Designing a minibinder against a Gordonia alpha/beta hydrolase domain-containing protein

The target is an alpha/beta hydrolase domain-containing protein from unclassified Gordonia.

Target sequence, possibly a single domain: MGRARFTALPPVSQHTLVGALPGPDLAAAGYTVGEYTAAGTATGRTPDGPAEPAGFATRLLVRRPAEAAAFNGTVVVEWLNVSSGNDAAPEYTYLADELVRSGYAWAGVSAQYAGVHGGGGSVDVGLEANGLVGSKPDRYGSLRHPGDAYCYDLFGAVGAALADPADDSDHPLAGLPVTQILAVGESQSAMAMTTYVNRFAAGHGVFDGYLIHSRARSELP

Starting binder sequence: MEKEVEVFIKKKKNTLEIKIENGDGYVEIYAPYGGYEVVKHLIIYLIMTALDVKSEDLKFYFEE

A model of the two together, with the target as the first chain:
Amino acid sequence: MGRARFTALPPVSQHTLVGALPGPDLAAAGYTVGEYTAAGTATGRTPDGPAEPAGFATRLLVRRPAEAAAFNGTVVVEWLNVSSGNDAAPEYTYLADELVRSGYAWAGVSAQYAGVHGGGGSVDVGLEANGLVGSKPDRYGSLRHPGDAYCYDLFGAVGAALADPADDSDHPLAGLPVTQILAVGESQSAMAMTTYVNRFAAGHGVFDGYLIHSRARSELP
Amino acid sequence: MEKEVEVFIKKKKNTLEIKIENGDGYVEIYAPYGGYEVVKHLIIYLIMTALDVKSEDLKFYFEE
């Protein structure tokens, strides 16, 4: 499992997320926000075993304390949900007030193909399943997801890079002393993370804990 | 309503299974058993937010 590299995207007033509720006022809480490409090489997994390595470039959202003194040492990494055919952040929606109150950093990873390239939604929320590339091709046209056989190794590679800012001023978590990294996910993301825990987590050694959240008969905000 | 919300916690091999039922729906939370202390505060806040309840309204039952 490799380690992703991050490149900042130009600032925007609103990031691309389905049902992106405003949450707490991040600027008032001393938080900064950023959007990045996360690029690297991932090893694929099929029912018949490993697939050949492939390059990836996906999207990362980061919401963090601006100052290290306000940071509690823990990064919460969400496997963004794609049940609608587009990225959503249900765990951030549930947790945001506590994340900000207690000084967590949050990172949202477009781990699945449908979030980047569209299609494949299992829940109709009245939106087209265009993904990032289809929604804003001028901003996201350089993203390339090699397919969902690669999503587990991709997620681990992004997590490994987030866990170690290494005084890199261009790193999304630059200046923060990261001591713990958690993975979170809901519904379809919970199913993917169950697979990750069962088959990849021990070999990767990235995350210190997991919050796998299944929810029936619930709708996204 | 002042009725307690019942939270059932079941130990599994390497995880805790937490189930909450409310009307026609429910919330399931799975946390690695070895990582519970790391995530427990987030689990409580997730339950409070998902069900719109206060922490004092929660009653925990451990099944094993």

The binding outcomes here are judged from predicted structures, so structures and outcomes alike are computed rather than measured.

1. How would V27N and E28T together change the predicted interaction with the target? Result: They likely wouldn't change it. Both substitutions lie in the binder's third strand. The binder has no reliable placement before or after, so there are no contacts to interpret. The starting sequence remains the working design.

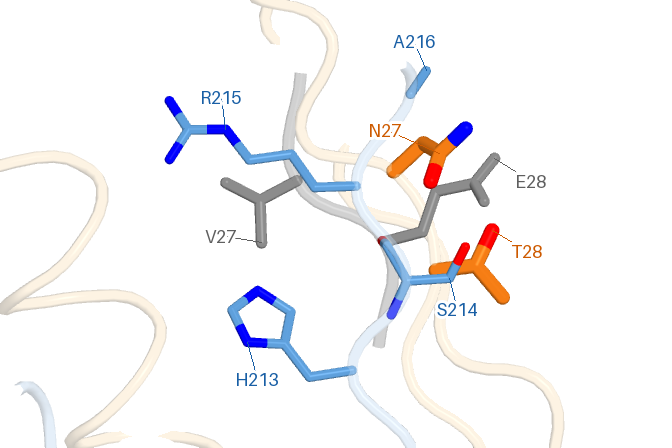
V27N and E28T near target His213, Ser214, Arg215 and Ala216, with old side chains gray, new ones orange and target residues blue. Here and below, any dashes link polar atoms that lie close in one sampled model; the discussion ignores those that don't recur across predictions.

2. Does A50I strengthen or weaken the modelled complex? Result: It does neither. The larger side chain, on the binder's helix, rests against target Tyr94 and His213, whereas the starting design has no settled position. These contacts bring no evident advantage, and the substitution is not kept.

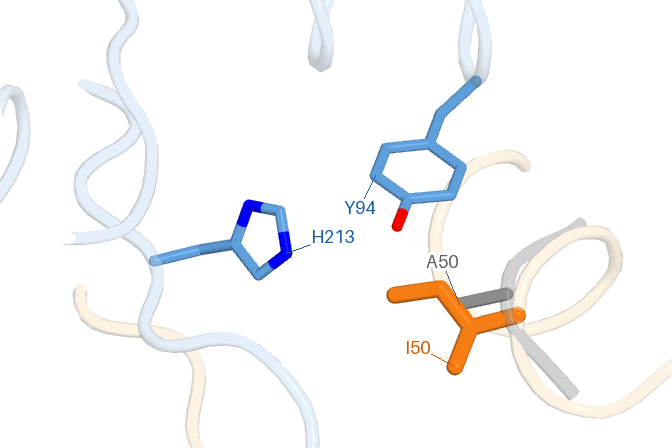
A50I beside target Tyr94 and His213.

3. Is D24E predicted to be affinity-enhancing, affinity-reducing or neutral? Result: Neutral. This binder loop residue grows longer while keeping its negative charge, and the binder's placement stays uncertain. The working design is unchanged.

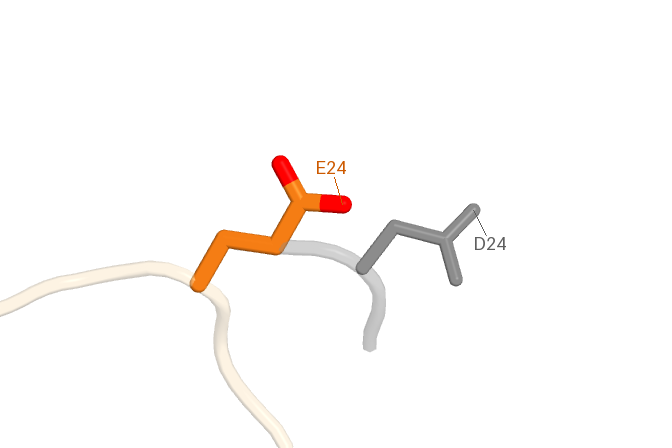
D24E, with the old binder overlaid on the new pose and no target residue near enough to draw.

4. Would you expect D24G with A31M to push the computed affinity up or down? Result: Up, by a large margin. The previously unsettled binder now places its loop residue Gly24 at the fringe of target Arg215 and Ala216, while its third-strand Met31 grazes target Gln180, Asp208 and Gly209. Such light contacts don't explain the gain. Glycine may let the loop bend more suitably, but neither substitution is tested alone. Both enter the working design.

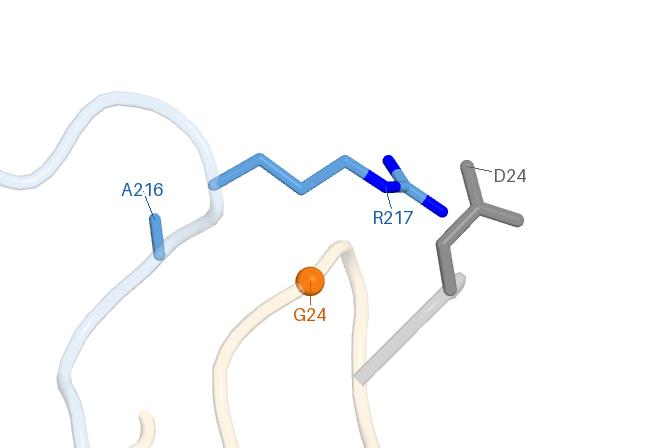
D24G near target Ala216 and Arg217, with the old binder overlaid on the new pose.

5. Does I43V strengthen the binder's predicted hold on the target? Result: No, modelled binding gets much weaker. Either residue at this helix position only brushes target Leu211. Elsewhere, binder His41 gains packing and a hydrogen bond with target Glu98, but binder Pro32, Val39 and Leu42 lose their packing against target Asp208, Tyr104 and Glu98, respectively. Binder Ile43 may therefore help position its neighbours, and it stays.

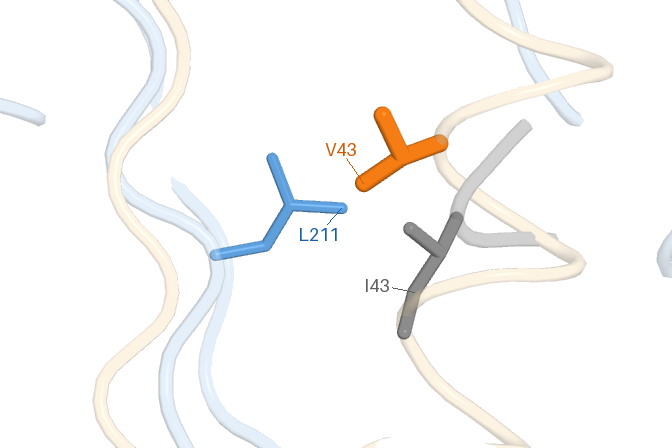
I43V beside target Leu211.

6. How would V38L change the modelled interaction? Result: It would weaken it. On the binder's helix, Val38 skims target Thr74 and Tyr104, whereas leucine presses against target Gln180, Leu182 and Asp208, and the binder shifts. Binder Tyr26 loses its backbone hydrogen bond to target Ser214, binder Glu28 switches from target Ile212 to Ser214, and binder Tyr30 pairs with target Ile212. The strand pairing thus slips by two residues, plausibly into a poorer alignment. The working design keeps Val38.

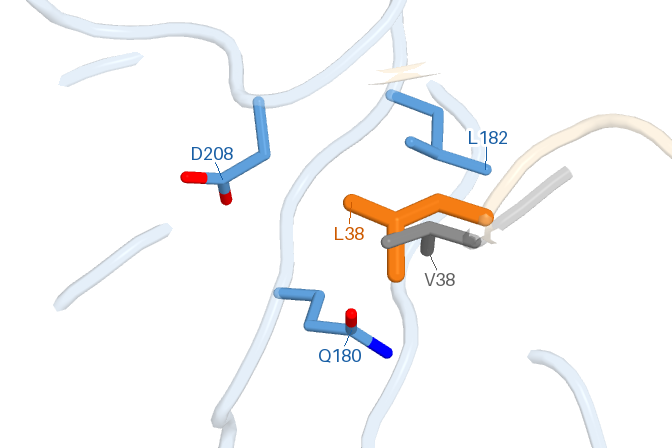
V38L with target Gln180, Leu182 and Asp208, the old binder overlaid on the new pose.

7. Does I29M strengthen or weaken the predicted complex? Result: It weakens it greatly. Both side chains reach from the third strand to target Leu211. Binder Tyr26 and Leu46 gain contact with target Arg215 and Tyr94, respectively, but binder Leu42 loses target Leu211. Isoleucine branches near the backbone and suits strands, so it may brace this hydrophobic cluster better than flexible methionine. Binder Ile29 stays.

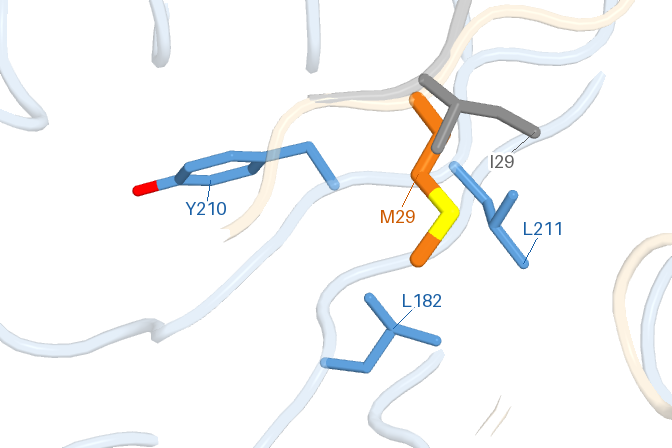
I29M with target Leu182, Tyr210 and Leu211.

8. Would you class Y30K as affinity-enhancing, affinity-reducing or neutral? Result: Affinity-reducing, in the prediction. This strand position keeps its backbone hydrogen bond with target Tyr210 but gives up side-chain packing against target Tyr210 and Ile212. Binder Leu42 also loses target Leu211. An aromatic ring seems to cover this largely nonpolar surface better than charged lysine, and the binder retains Tyr30.

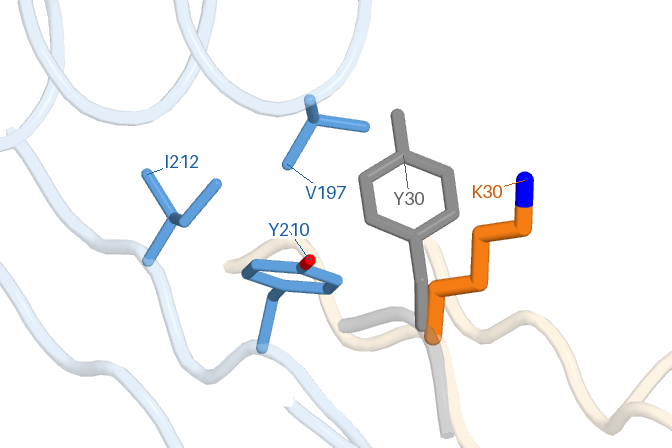
Y30K with target Val197, Tyr210 and Ile212.

9. In your view, does V39H push the predicted affinity up or down? Result: Up. Valine at this helix position packs only against target Tyr104. Histidine keeps that contact, reaches target Thr74 and Leu182, and forms hydrogen bonds to target Tyr104 and Gln180. Binder His41 also settles against target Glu98. A ring with polar nitrogens appears well matched to a site that mixes nonpolar surface with hydrogen-bonding groups. V39H joins the working design.

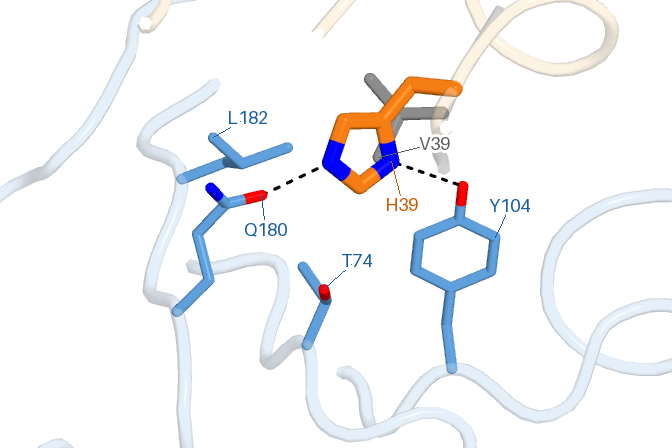
V39H among target Thr74, Tyr104, Gln180 and Leu182.

10. Does V27I tighten the binder's modelled grip? Result: No, predicted binding gets weaker. Valine on the third strand lightly touches target Ile212 and His213, while isoleucine sits more fully against His213. Binder Tyr30 gains packing with target Ile212, and binder Tyr45 a hydrogen bond to target Asp97, but binder His41 loses target Glu98. This exchange doesn't clearly explain the decline. Binder Val27 stays.

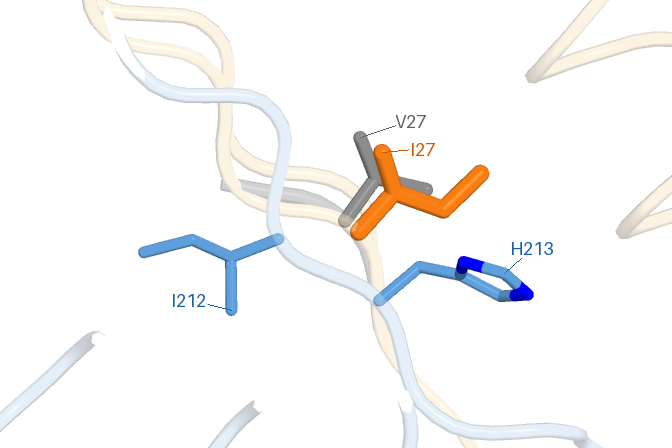
V27I beside target Ile212 and His213.

11. How would Y45H change the computed interaction? Result: It likely wouldn't change it. Tyrosine on the binder's helix lies against target Glu98, and histidine lies against target Leu95 instead. One contact may roughly compensate for the other, suggesting some latitude here. The working design keeps Tyr45.

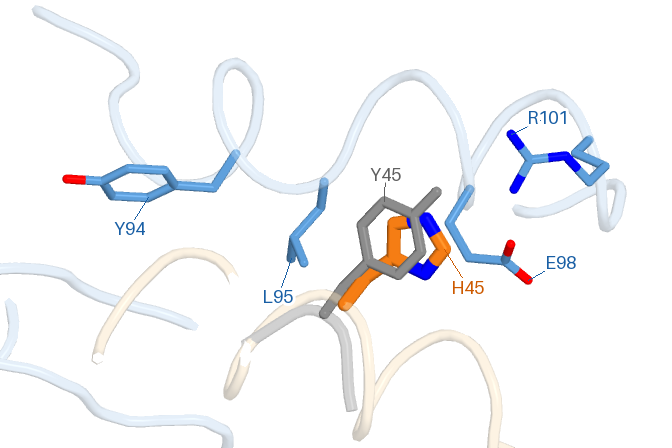
Y45H with target Tyr94, Leu95, Glu98 and Arg101.

12. Do T49M and A50F together strengthen or weaken the modelled complex? Result: They weaken it. On the binder's helix, position 49 meets target Tyr94 either way. Binder Ala50 packs only against target His213, while phenylalanine adds target Tyr94, Ser214 and Arg215, with a hydrogen bond from its backbone to Arg215. Yet binder His41 loses target Glu98, and binder Leu42 loses target Leu211. Added bulk may disturb the seating farther along the helix, though this trial cannot separate the substitutions. Neither is kept.

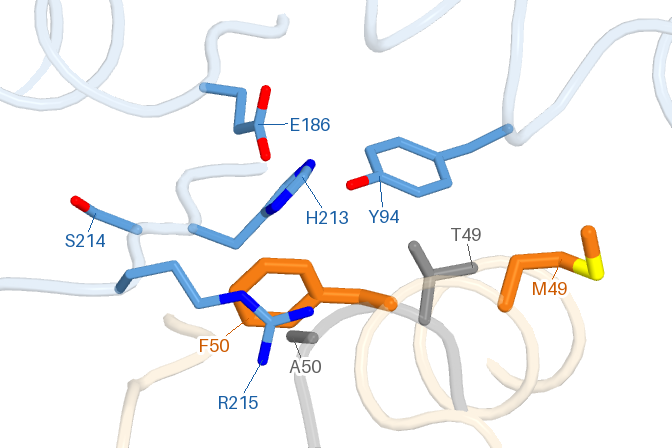
T49M and A50F with target Tyr94, His213, Ser214 and Arg215.

13. Is Y26W with A50F expected to enhance affinity, reduce it or be neutral? Result: It is predicted to reduce it. Tryptophan on the third strand preserves tyrosine's packing and backbone pairing with target Ser214, spreads over target Ala190, Ile212, His213, Ala216 and Arg217, and hydrogen-bonds to the Ala216 backbone. Binder Phe50 repeats its contacts from the previous trial, and binder Glu28 gains a salt bridge with target Arg217, but binder His41 again loses target Glu98. More contact need not mean a better fit. The shared phenylalanine is a suspect, and both substitutions are dropped.

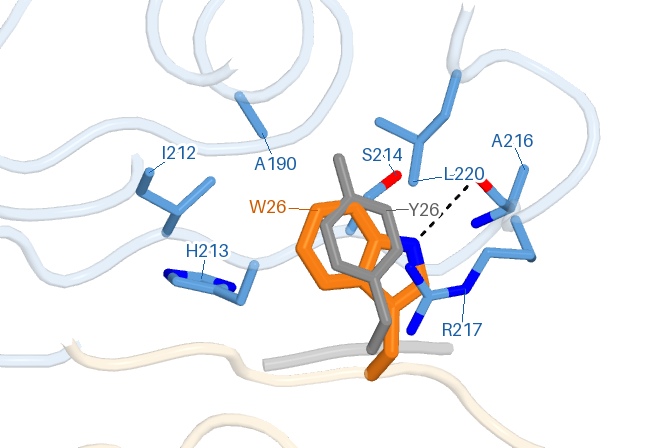
Y26W with target Ala190, Ile212, His213, Ser214, Ala216 and Arg217.

14. Which way do you think Y26E with Y45F moves the computed affinity? Result: Sharply down. Binder Glu26 keeps the backbone hydrogen bond with target Ser214 but lacks the tyrosine's packing there. Binder Phe45 still meets target Glu98 and adds Tyr94, Leu95 and Asp97. Among other changes, binder His41 loses target Glu98, and binder Leu46 loses target His213. A charge may be a poor replacement for the strand's aromatic ring, but either substitution could be responsible. Neither is carried forward.

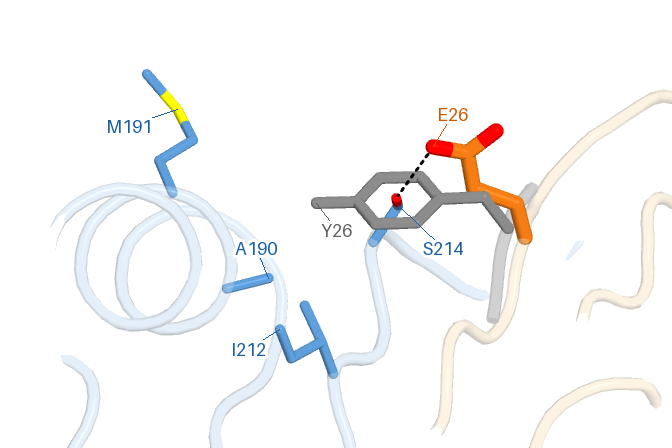
Y26E with target Ala190, Met191, Ile212 and Ser214.

15. Does H39I strengthen the binder's predicted hold? Result: No, modelled binding gets far weaker. Isoleucine still packs from the helix against target Tyr104 and Leu182, but it misses target Thr74 and cannot make histidine's hydrogen bonds to target Tyr104 and Gln180. Binder His41 also loses target Glu98. With both valine and isoleucine trailing histidine, hydrophobic packing alone appears to leave this site unsatisfied. Binder His39 stays.

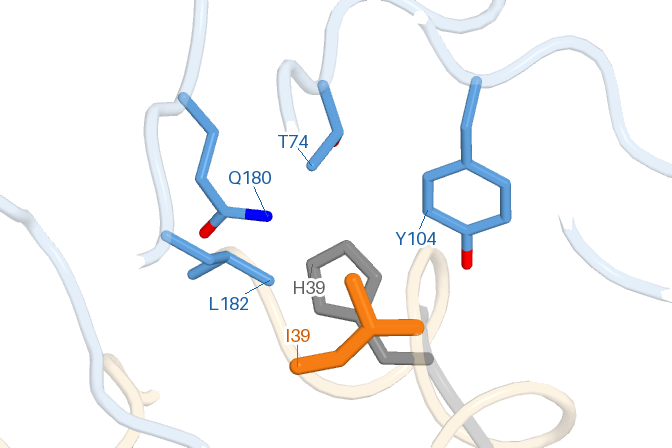
H39I among target Thr74, Tyr104, Gln180 and Leu182.

16. How would M31F with A50S change the predicted interaction? Result: It would weaken it greatly. The binder's strand position 31 trades glancing contacts with target Asp208, Gly209 and Leu211 for a light touch on target Leu182. On the binder's helix, Ser50 replaces alanine's packing against target His213 with a hydrogen bond and leans on target Tyr94. Despite gains elsewhere, binder Tyr26, His41 and Leu42 lose packing with target Ser214, Glu98 and Leu211, respectively. Those losses may explain the drop, but cannot be assigned to either substitution. Both are discarded.

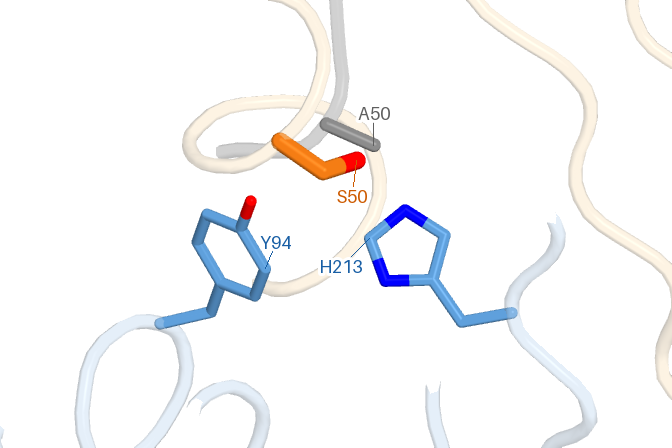
A50S beside target Tyr94 and His213, with the old binder overlaid on the new pose.

17. Does T49M alone strengthen or weaken the modelled complex? Result: It does neither. Threonine and methionine both rest against target Tyr94 from the helix. This points to A50F, alone or in combination with methionine, as the likely cause of the decline in trial 12. The working design keeps Thr49.

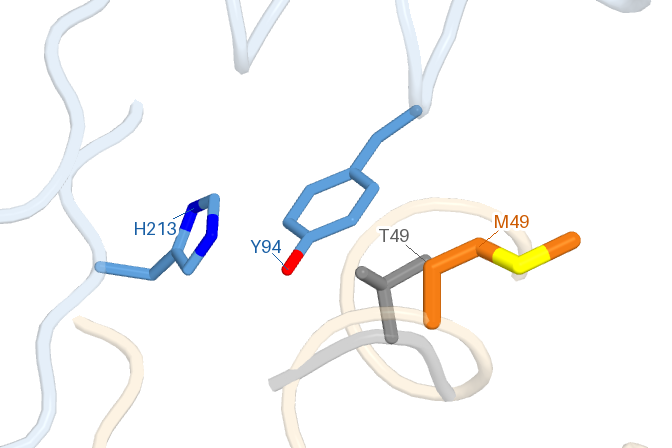
T49M with target Tyr94 and His213.

The best design carries D24G, A31M and V39H, has a confidently modelled interface, and is predicted to bind far better than the start.

Final binder sequence: MEKEVEVFIKKKKNTLEIKIENGGGYVEIYMPYGGYEVHKHLIIYLIMTALDVKSEDLKFYFEE

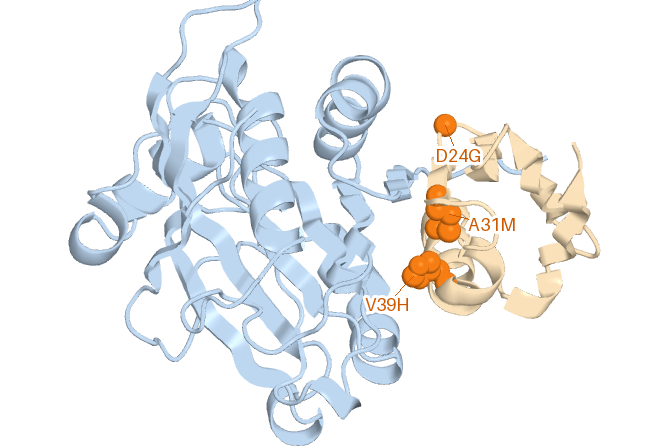
The whole final complex, with the target pale blue, the binder pale orange and side chains that differ from the start as orange spheres.

What, then, does this target want from a binder? The predictions favor a strand paired alongside the target's own, with backbone hydrogen bonds from binder Tyr26, Glu28 and Tyr30 to target Ser214, Ile212 and Tyr210, respectively. On that binder strand they favor an aromatic ring at 30, probably tyrosine at 26, valine at 27, and branched, hydrophobic Ile29 against target Leu211. Binder Pro32 rests on target Asp208, and binder Gly24 and Met31 are supported as a pair.

On the binder's helix, the predictions favor histidine at 39, which both packs and hydrogen-bonds around target Tyr104 and Gln180. Binder Leu42 and Leu46, never varied, cover the hydrophobic patch around target Leu95 and Leu211, while binder His41 and Tyr45 meet target Glu98. The binder tolerates histidine at 45 and methionine at 49, and nothing tried at 50 improves on small alanine against target His213.

The predictions disfavor lysine at binder position 30, a purely aliphatic side chain at 39, and probably phenylalanine at 50. They also caution against resizing binder Val38 or Ile43, which scarcely reach the target yet appear to govern how the rest of the interface sits.